# A minibinder against an L,D-transpeptidase domain protein

The target was an L,D-transpeptidase (L,D-TPase) catalytic domain-containing protein from Alphaproteobacteria, and the sequence used may be one domain of it. The binder was a helical miniprotein of 66 residues.

Target sequence: MREAVQPAAIDDSGAKTESLQLASRTPSSFPKFHIRTTALPKLADMVLVRKGARTLSLMKDGGIIRSFRMALGKTPVGHKVFEGDGRTPEGFYTIDARRAASNFYKALHISYPRPDDVSRARALGASPGGAIMIHGLPNDISADYVGHPYEDWTDGCIAVTNAEMDEIWKMVSPGIPIVILP

Starting binder sequence: QQLSPRNQRLIQLAAREYLKDNRDGPDFEAFLRSLYDAALSFPGAPFNADDAGAESPAEFFRRRRR

Structure prediction before any mutation:
């Protein structure tokens, strides 16, 4: 599993804030930069990855509630067949676990391999591999060092920035499906 | 065996999104079948799936082809 480093985008536009309506209607008795963007995060009911577009979208009730540019495995075309092929899986999986402390910031585990993935790899005399995650950047490494997000730099995982991973962490509970399209 | 209505909707959404970047054709149909088969083993949503609207795999793929 490989990742890029992208420092710290606090939300993509978090600073834009909310110059948000609520605070601005009060006569300015406070420093204005402290703004609460307070809605509870919507929870996604599905993660949708489009490999060709390099987007990871969080879905709710058939609509996109958040999207991210992401990086793929170094061999970005085609479904993962065996360990070490550098490919990101395609198909229907589950987000089935979380890792709060990872060499790649935070991670969500994807339920690759399924039994059919195992069978396919074994028919070729190979291991299907595993440990396919959505994760952040390598700890203490800049996005530029790995080329994120413009280069596909992982060994098959799906990588986002650390700030983006924090958003995903809040919006995705283990147990929801992930669909990965070519 | 049949998918829950929720999983059918998720696959229909995935099919729609697939066709934004990819062509309809045999590769799409094979991908859809693999999605459907994987979704049958998905543990079922925590939501109450009284599946009054559930359809068979054959019905799902037939409706898709229209």
């Amino acid at each position: 599993m490989r990742e890029a480093v992208q420092p710290a985008a606090i939300d993509d536009s978090g600073a834009k804030t909310e110059s948000l309506q609520l605070a601005s209607r009060t006569p300015s008795s406070f420093p204005k930069f402290h703004i609460r963007t307070t809605a509870l995060p919507k929870l996604a009911d599905m993660v949708l990855v489009r490999k060709g577009a390099r987007t990871l979208s969080l879905m709710k009730d058939g609509g996109i509630i958040r999207s991210f540019r992401m990086a793929l495995g170094k061999t970005p075309v085609g479904h993962k067949v065996f360990e070490g092929d550098g490919r990101t899986p395609e198909g229907f999986y589950t987000i089935d676990a979380r890792r709060a402390a990872s060499n790649f910031y935070k991670a969500l585990h994807i339920s690759y391999p399924r039994p059919d993935d195992v069978s396919r790899a074994r028919a070729l005399g190979a291991s299907p591999g595993g440990a396919i995650m959505i994760h952040g950047l390598p700890n203490d490494i800049s996005a530029d060092y790995v080329g994120h997000p413009y280069e596909d730099w992982t060994d098959g995982c799906i990588a986002v920035t650390n700030a983006e991973m924090d958003e995903i962490w809040k919006m995705v509970s283990p147990g929801i499906p992930i669909v990965i399209l070519p | 065996q049949q998918l829950s209505p929720r999983n059918q909707r998720l696959i229909q959404l995935a099919a729609r999104e697939y066709l934004k970047d990819n062509r309809d054709g045999p590769d799409f149909e094979a991908f859809l079948r693999s999605l459907y088969d994987a979704a049958l083993s998905f543990p079922g949503a925590p939501f109450n799936a009284d599946d009054a609207g559930a359809e068979s795999p054959a019905e799902f793929f037939r409706r898709r082809r229209r």

The site lay mostly on the target's strands. It included a hydrophobic surface formed by M46, L48, F92, P177 and L181, the positively charged R50 and R114, and P182 at the end of the chain. The starting binder met it with helix 1, helix 2 and the loop after helix 2.

All structures and binding outcomes described here were predicted computationally, and none was measured. Each step made one mutation in the best design so far.

## The area around target P182, F92 and R114

Step 1 made N22->H in the binder loop after helix 1, where the asparagine had only grazed target P182. The model suggested that this left affinity higher than before, and H22 was carried forward. The histidine rested against P182 and formed a hydrogen bond to its backbone. A flat ring with a polar group probably suited this spot because it could cover the proline and reach the backbone at once.

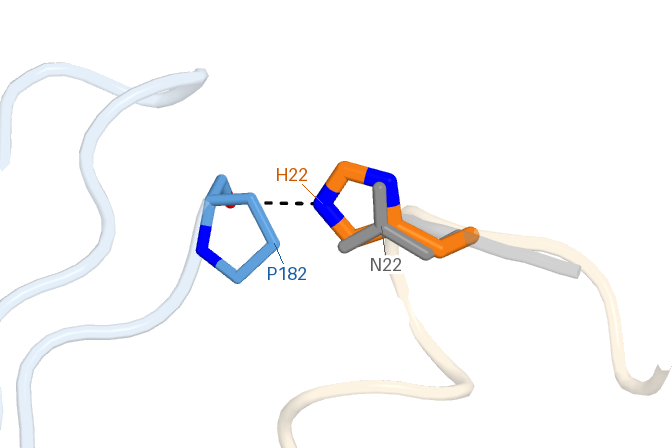
N22->H beside target P182, with the old side chain in gray, the new one in orange and the target in blue. In every panel, a dashed line is a polar contact in that particular model; the text goes by what most predictions agree on, which may be fewer bonds.

Step 2 made L35->A in binder helix 2, where the leucine had lain against target G91 and F92. With alanine in place, the binder was predicted to underperform the best design so far, so L35 stayed. Alanine still reached F92, but the pose shifted. Binder F31 lost target E90, G91 and P182, while it and binder A14 came to touch F92. The leucine's bulk likely helped to seat helix 2.

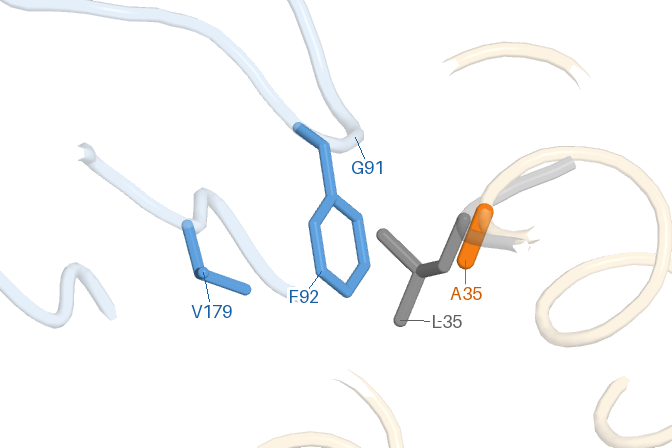
L35->A with target G91, F92 and V179.

Step 3 tried D21->Y in binder helix 1, at an aspartate in marginal contact with target R50 and A53. The variant complex was predicted to hold together far less tightly than that of the best design so far, and the mutation was dropped. The binder could not be placed reliably, so there were no new contacts to read. Losing a negative charge near R50 was one plausible cause.

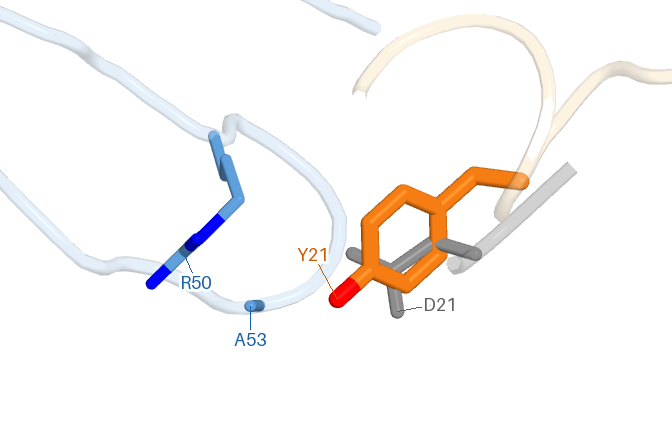
D21->Y with target R50 and A53.

Step 4 made F47->Y at a binder loop position that had no lasting contact with the target. Under this mutation, the modelled interface became neither clearly stronger nor weaker, and F47 was retained. Although the pose moved, tyrosine found no steady partner either, which probably explained why the added hydroxyl mattered little.

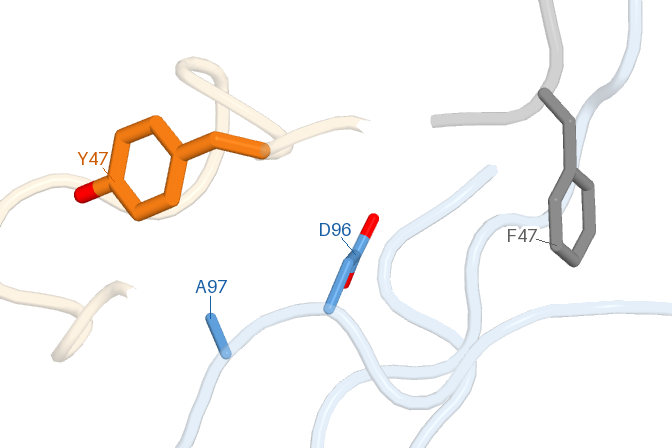
F47->Y near target D96 and A97, with the old binder laid onto the new pose.

Step 5 introduced A38->E in binder helix 2, where the alanine had touched target F92 and R114. Predicted affinity came out lower than before, so A38 stayed. In a shifted pose, the glutamate lay against R114, formed a salt bridge with it and hydrogen-bonded to the F92 backbone, but it also sat near the negative target D116. Binder L35 gained target V179, and binder F31 lost target E90. Repulsion from D116 and the cost of partly burying a charge may have outweighed the new bonds.

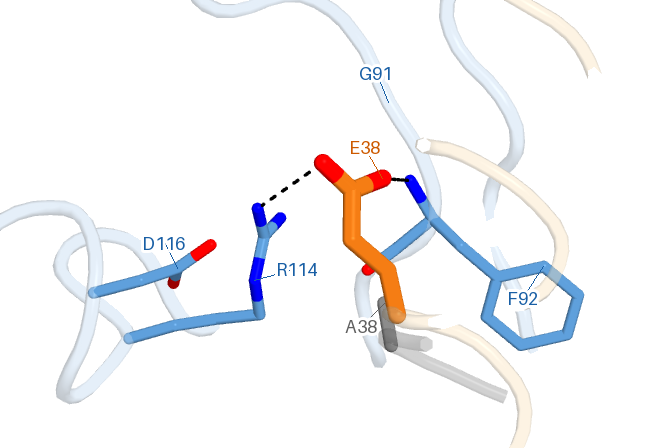
A38->E with target G91, F92, R114 and D116.

## Positions facing target F92 and R50

Step 6 made N7->F in binder helix 1, where the asparagine had just brushed target F92. With phenylalanine in place, the binder was predicted to outbind the best design so far by a wide margin, and F7 was carried forward alongside H22. The new ring packed against F92. As the pose adjusted, binder L35 gained target V179 and binder A38 lost F92. Replacing a polar amide with an aromatic ring likely buried more of this hydrophobic surface.

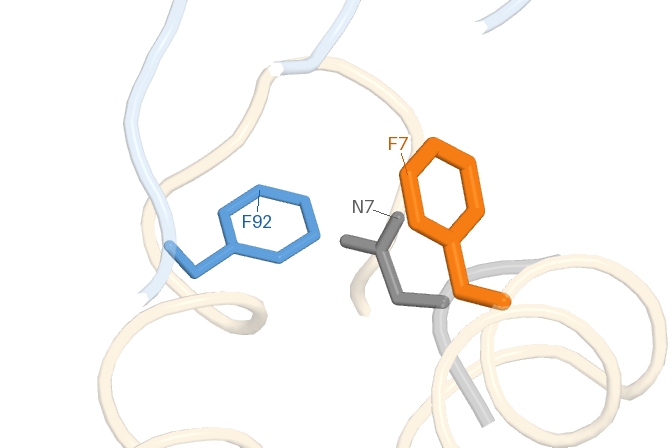
N7->F with target F92.

Step 7 tried F42->W in the binder loop after helix 2, where the phenylalanine had nestled among target F92, T94, G175, I176 and P177. The variant was computed to bind far less tightly than the best design so far and was discarded. Tryptophan left that patch and touched target S111 instead. Binder I11 lost F92 and binder L35 lost target V179, although binder A38 regained F92. The larger ring system probably did not fit where phenylalanine had.

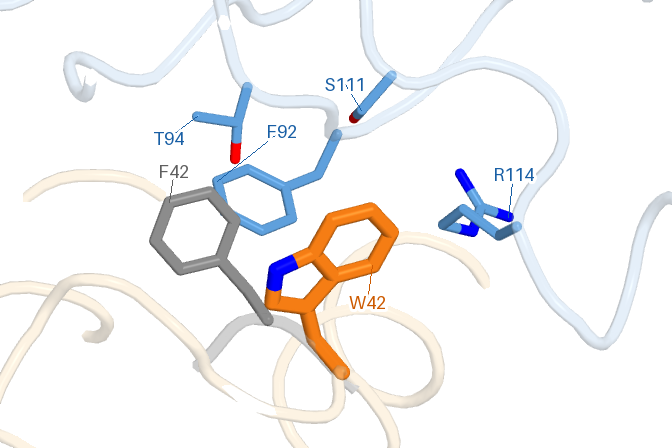
F42->W with target F92, T94, S111 and R114, with the old binder laid onto the new pose.

Step 8 made D21->N, returning to the binder aspartate at the fringe of target R50 and A53. Under this mutation, the predicted interface became much weaker, and D21 stayed. No dependable pose emerged. Asparagine is nearly the size of aspartate but uncharged, so this result and the tyrosine one together pointed to charge, more than size, as the likely requirement near R50.

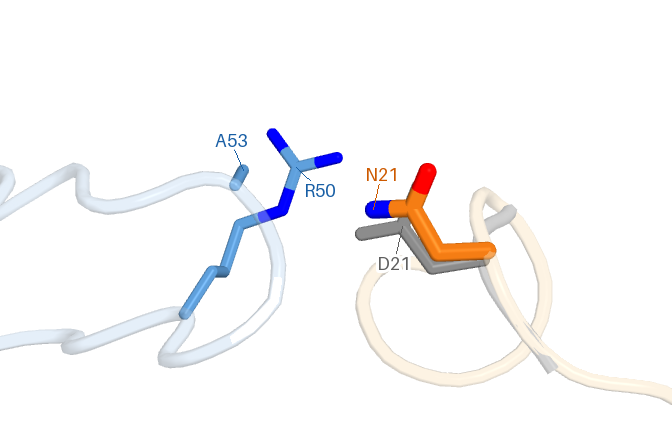
D21->N with target R50 and A53, with the variant laid onto the earlier design's pose.

Step 9 made F7->V, replacing the binder ring that lay against target F92. The model suggested that this left affinity far lower than before, so F7 was kept. Valine hardly reached F92, and in the altered pose binder F42 lost target I176 while binder A14 gained target V179. Both asparagine and valine had fallen short here, which suggested that the position needed phenylalanine's reach or flat face as well as hydrophobicity.

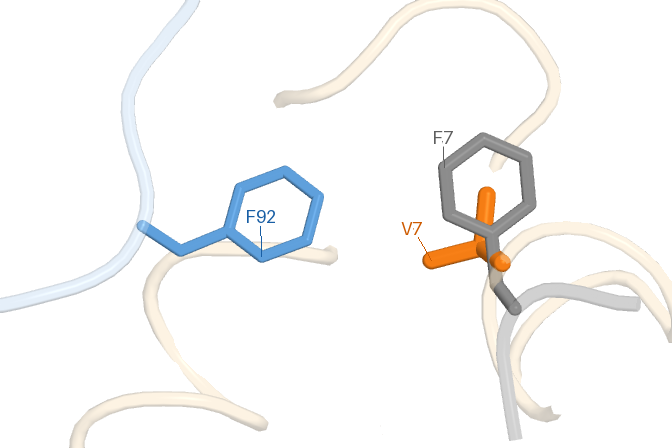
F7->V with target F92.

Step 10 introduced A39->Y in binder helix 2, where the alanine had sat against target F92. With tyrosine in place, the binder was predicted to fall well behind the best design so far, and A39 stayed. Tyrosine made no steady contact, and the binder moved. Binder I11, F31 and L35 lost target F92, G91 and V179, respectively. Binder L10 and F47 picked up target V179 and P177, and binder R16 hydrogen-bonded to the backbone of target G62. There was probably too little room for a large ring.

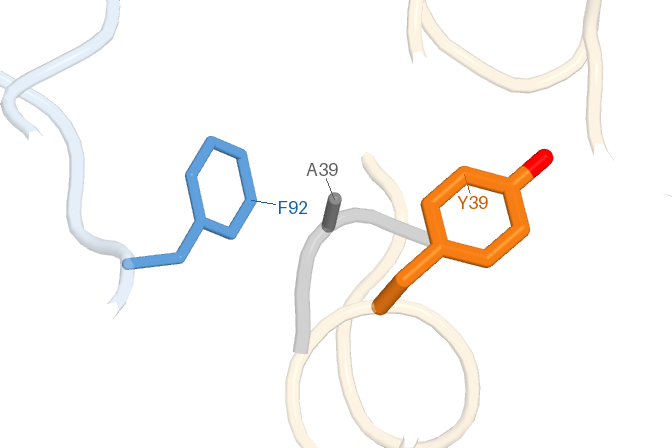
A39->Y with target F92.

## Along binder helix 1

Step 11 made R16->H at a binder arginine that had no stable contact with the target. The variant complex was predicted to be much less tight than that of the best design so far, so R16 was retained. The binder had no trustworthy placement, and the contacts did not explain the loss.

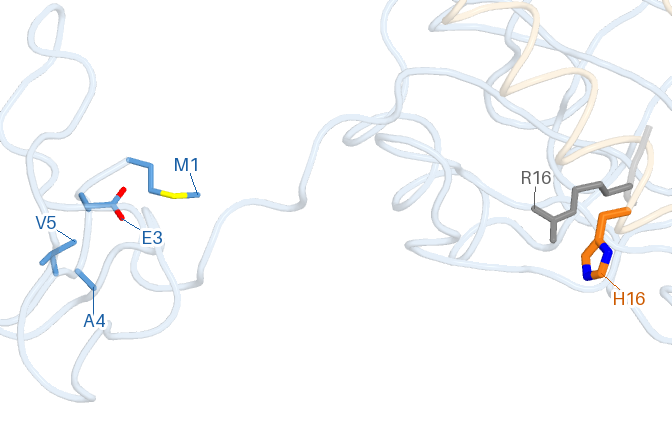
R16->H with target M1, E3, A4 and V5.

Step 12 tried I11->F, where the binder isoleucine had leaned on target F92. Under this mutation, the computed interface became far weaker, and I11 stayed. Phenylalanine kept no steady hold on the target, and binder F42 lost target I176, though binder A38 regained F92. An aromatic ring had suited position 7, one helical turn away, but the space here seemed to call for a more compact side chain.

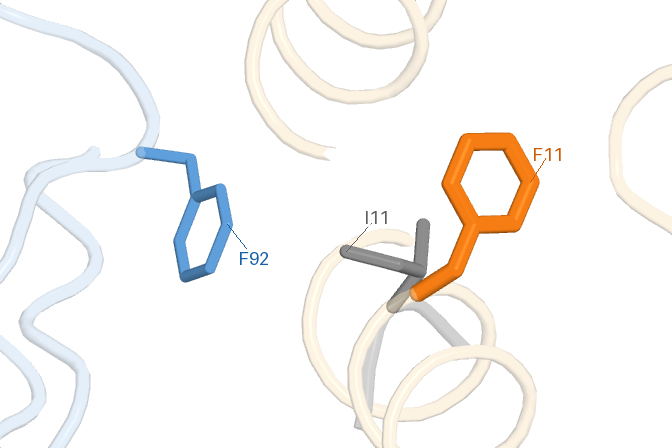
I11->F with target F92.

Step 13 made E17->N at a binder glutamate that had packed against target L48 and formed a salt bridge with target R50. The model put affinity far lower than before, and the mutation was not kept. No reliable pose was found. Being shorter and neutral, asparagine could not form the salt bridge and may also have failed to reach L48, and this step did not separate the two effects.

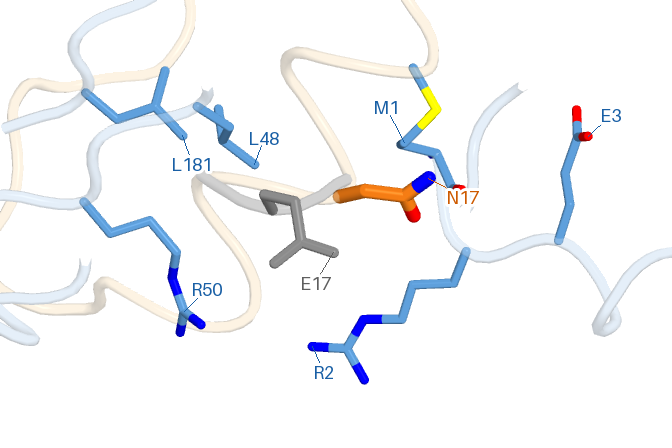
E17->N with target residues including L48, R50 and L181, with the variant laid onto the earlier design's pose.

## Target P182 and M46, and binder helix 3

Step 14 made H22->Y, where the binder histidine had covered target P182 and hydrogen-bonded to its backbone. With tyrosine in place, the binder appeared to roughly match the best design so far in predicted affinity, so H22 remained. Tyrosine reproduced both interactions, supporting the idea that either ring with a hydrogen-bonding group could serve here.

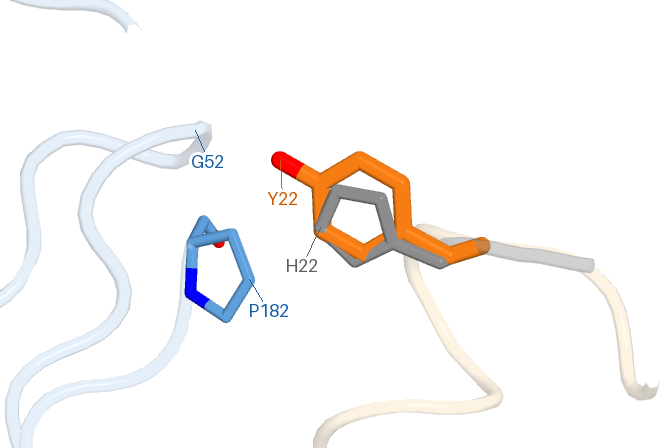
H22->Y with target G52 and P182.

Step 15 tried R64->K in binder helix 3, where the arginine had made no persistent contact with the target. The variant was computed to bind about as tightly as the best design so far, and R64 was left in place. Lysine did not engage the target either. A swap that preserved the charge outside the interface presumably changed little.

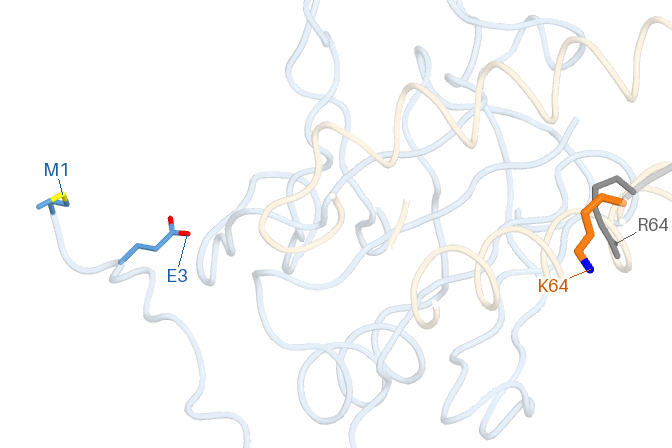
R64->K with target M1 and E3.

Step 16 made L10->I in binder helix 1, where the leucine had touched target M46, F92 and P177. Under this mutation, the predicted interface became stronger, and I10 was carried forward. Isoleucine packed against M46 alone, so the contacts did not account for the gain. Its different branching may have fitted better among the neighboring hydrophobic side chains.

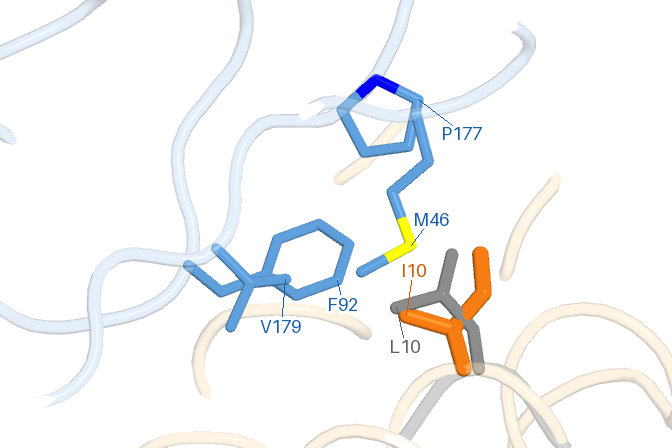
L10->I with target M46, F92, P177 and V179.

Step 17 introduced Y18->R in binder helix 1, where the tyrosine had rested on target P182. The model suggested that this left affinity far lower than before, so Y18 stayed. The variant could not be positioned with any certainty. Losing the ring against the proline was a likely cause, and a new positive charge in the neighborhood of target R50 may have contributed.

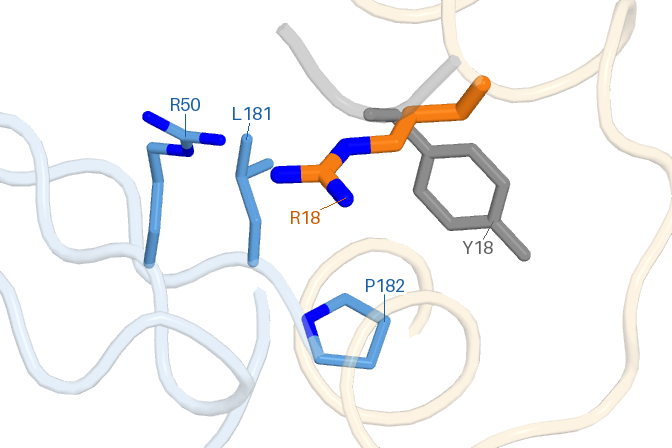
Y18->R with target R50, L181 and P182, with the variant laid onto the earlier design's pose.

## The whole interface

The best design overall came from step 16 and carried N7->F, L10->I and N22->H. It was predicted to bind far better than the starting design, and its interface was modelled with confidence. In that model binder D21 joined E17 in salt-bridging to target R50, consistent with the results at position 21.

Final binder sequence: QQLSPRFQRIIQLAAREYLKDHRDGPDFEAFLRSLYDAALSFPGAPFNADDAGAESPAEFFRRRRR

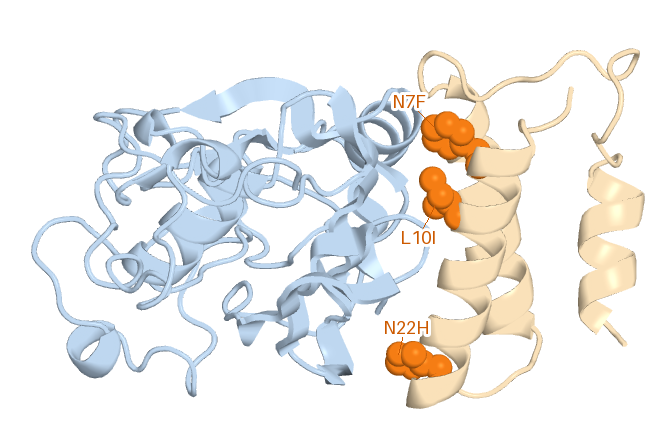
The whole final complex, with the target in pale blue, the binder in pale orange and the side chains changed by N7->F, L10->I and N22->H as orange spheres.

The predictions favored a closely fitted hydrophobic cluster around target F92. On the binder this meant phenylalanine at positions 7 and 42, isoleucine at 11, leucine at 35 and a small alanine at 39, with isoleucine preferred to leucine at 10 against target M46. Size appeared to matter in both directions, since predicted binding fell with smaller side chains at 7 or 35 and with larger ones at 11, 39 or 42. Binder R6, L13 and F31 also contacted the target but were never varied.

Around that cluster, the predictions favored acidic side chains at binder positions 17 and 21 facing target R50, and rings against target P182: tyrosine at 18, and histidine or tyrosine at 22. They argued against neutralizing either acid, putting arginine at 18, or placing glutamate at 38, where target D116 lay close to the salt-bridge partner R114. They also favored keeping arginine over histidine at binder position 16, even though it had no steady contact with the target.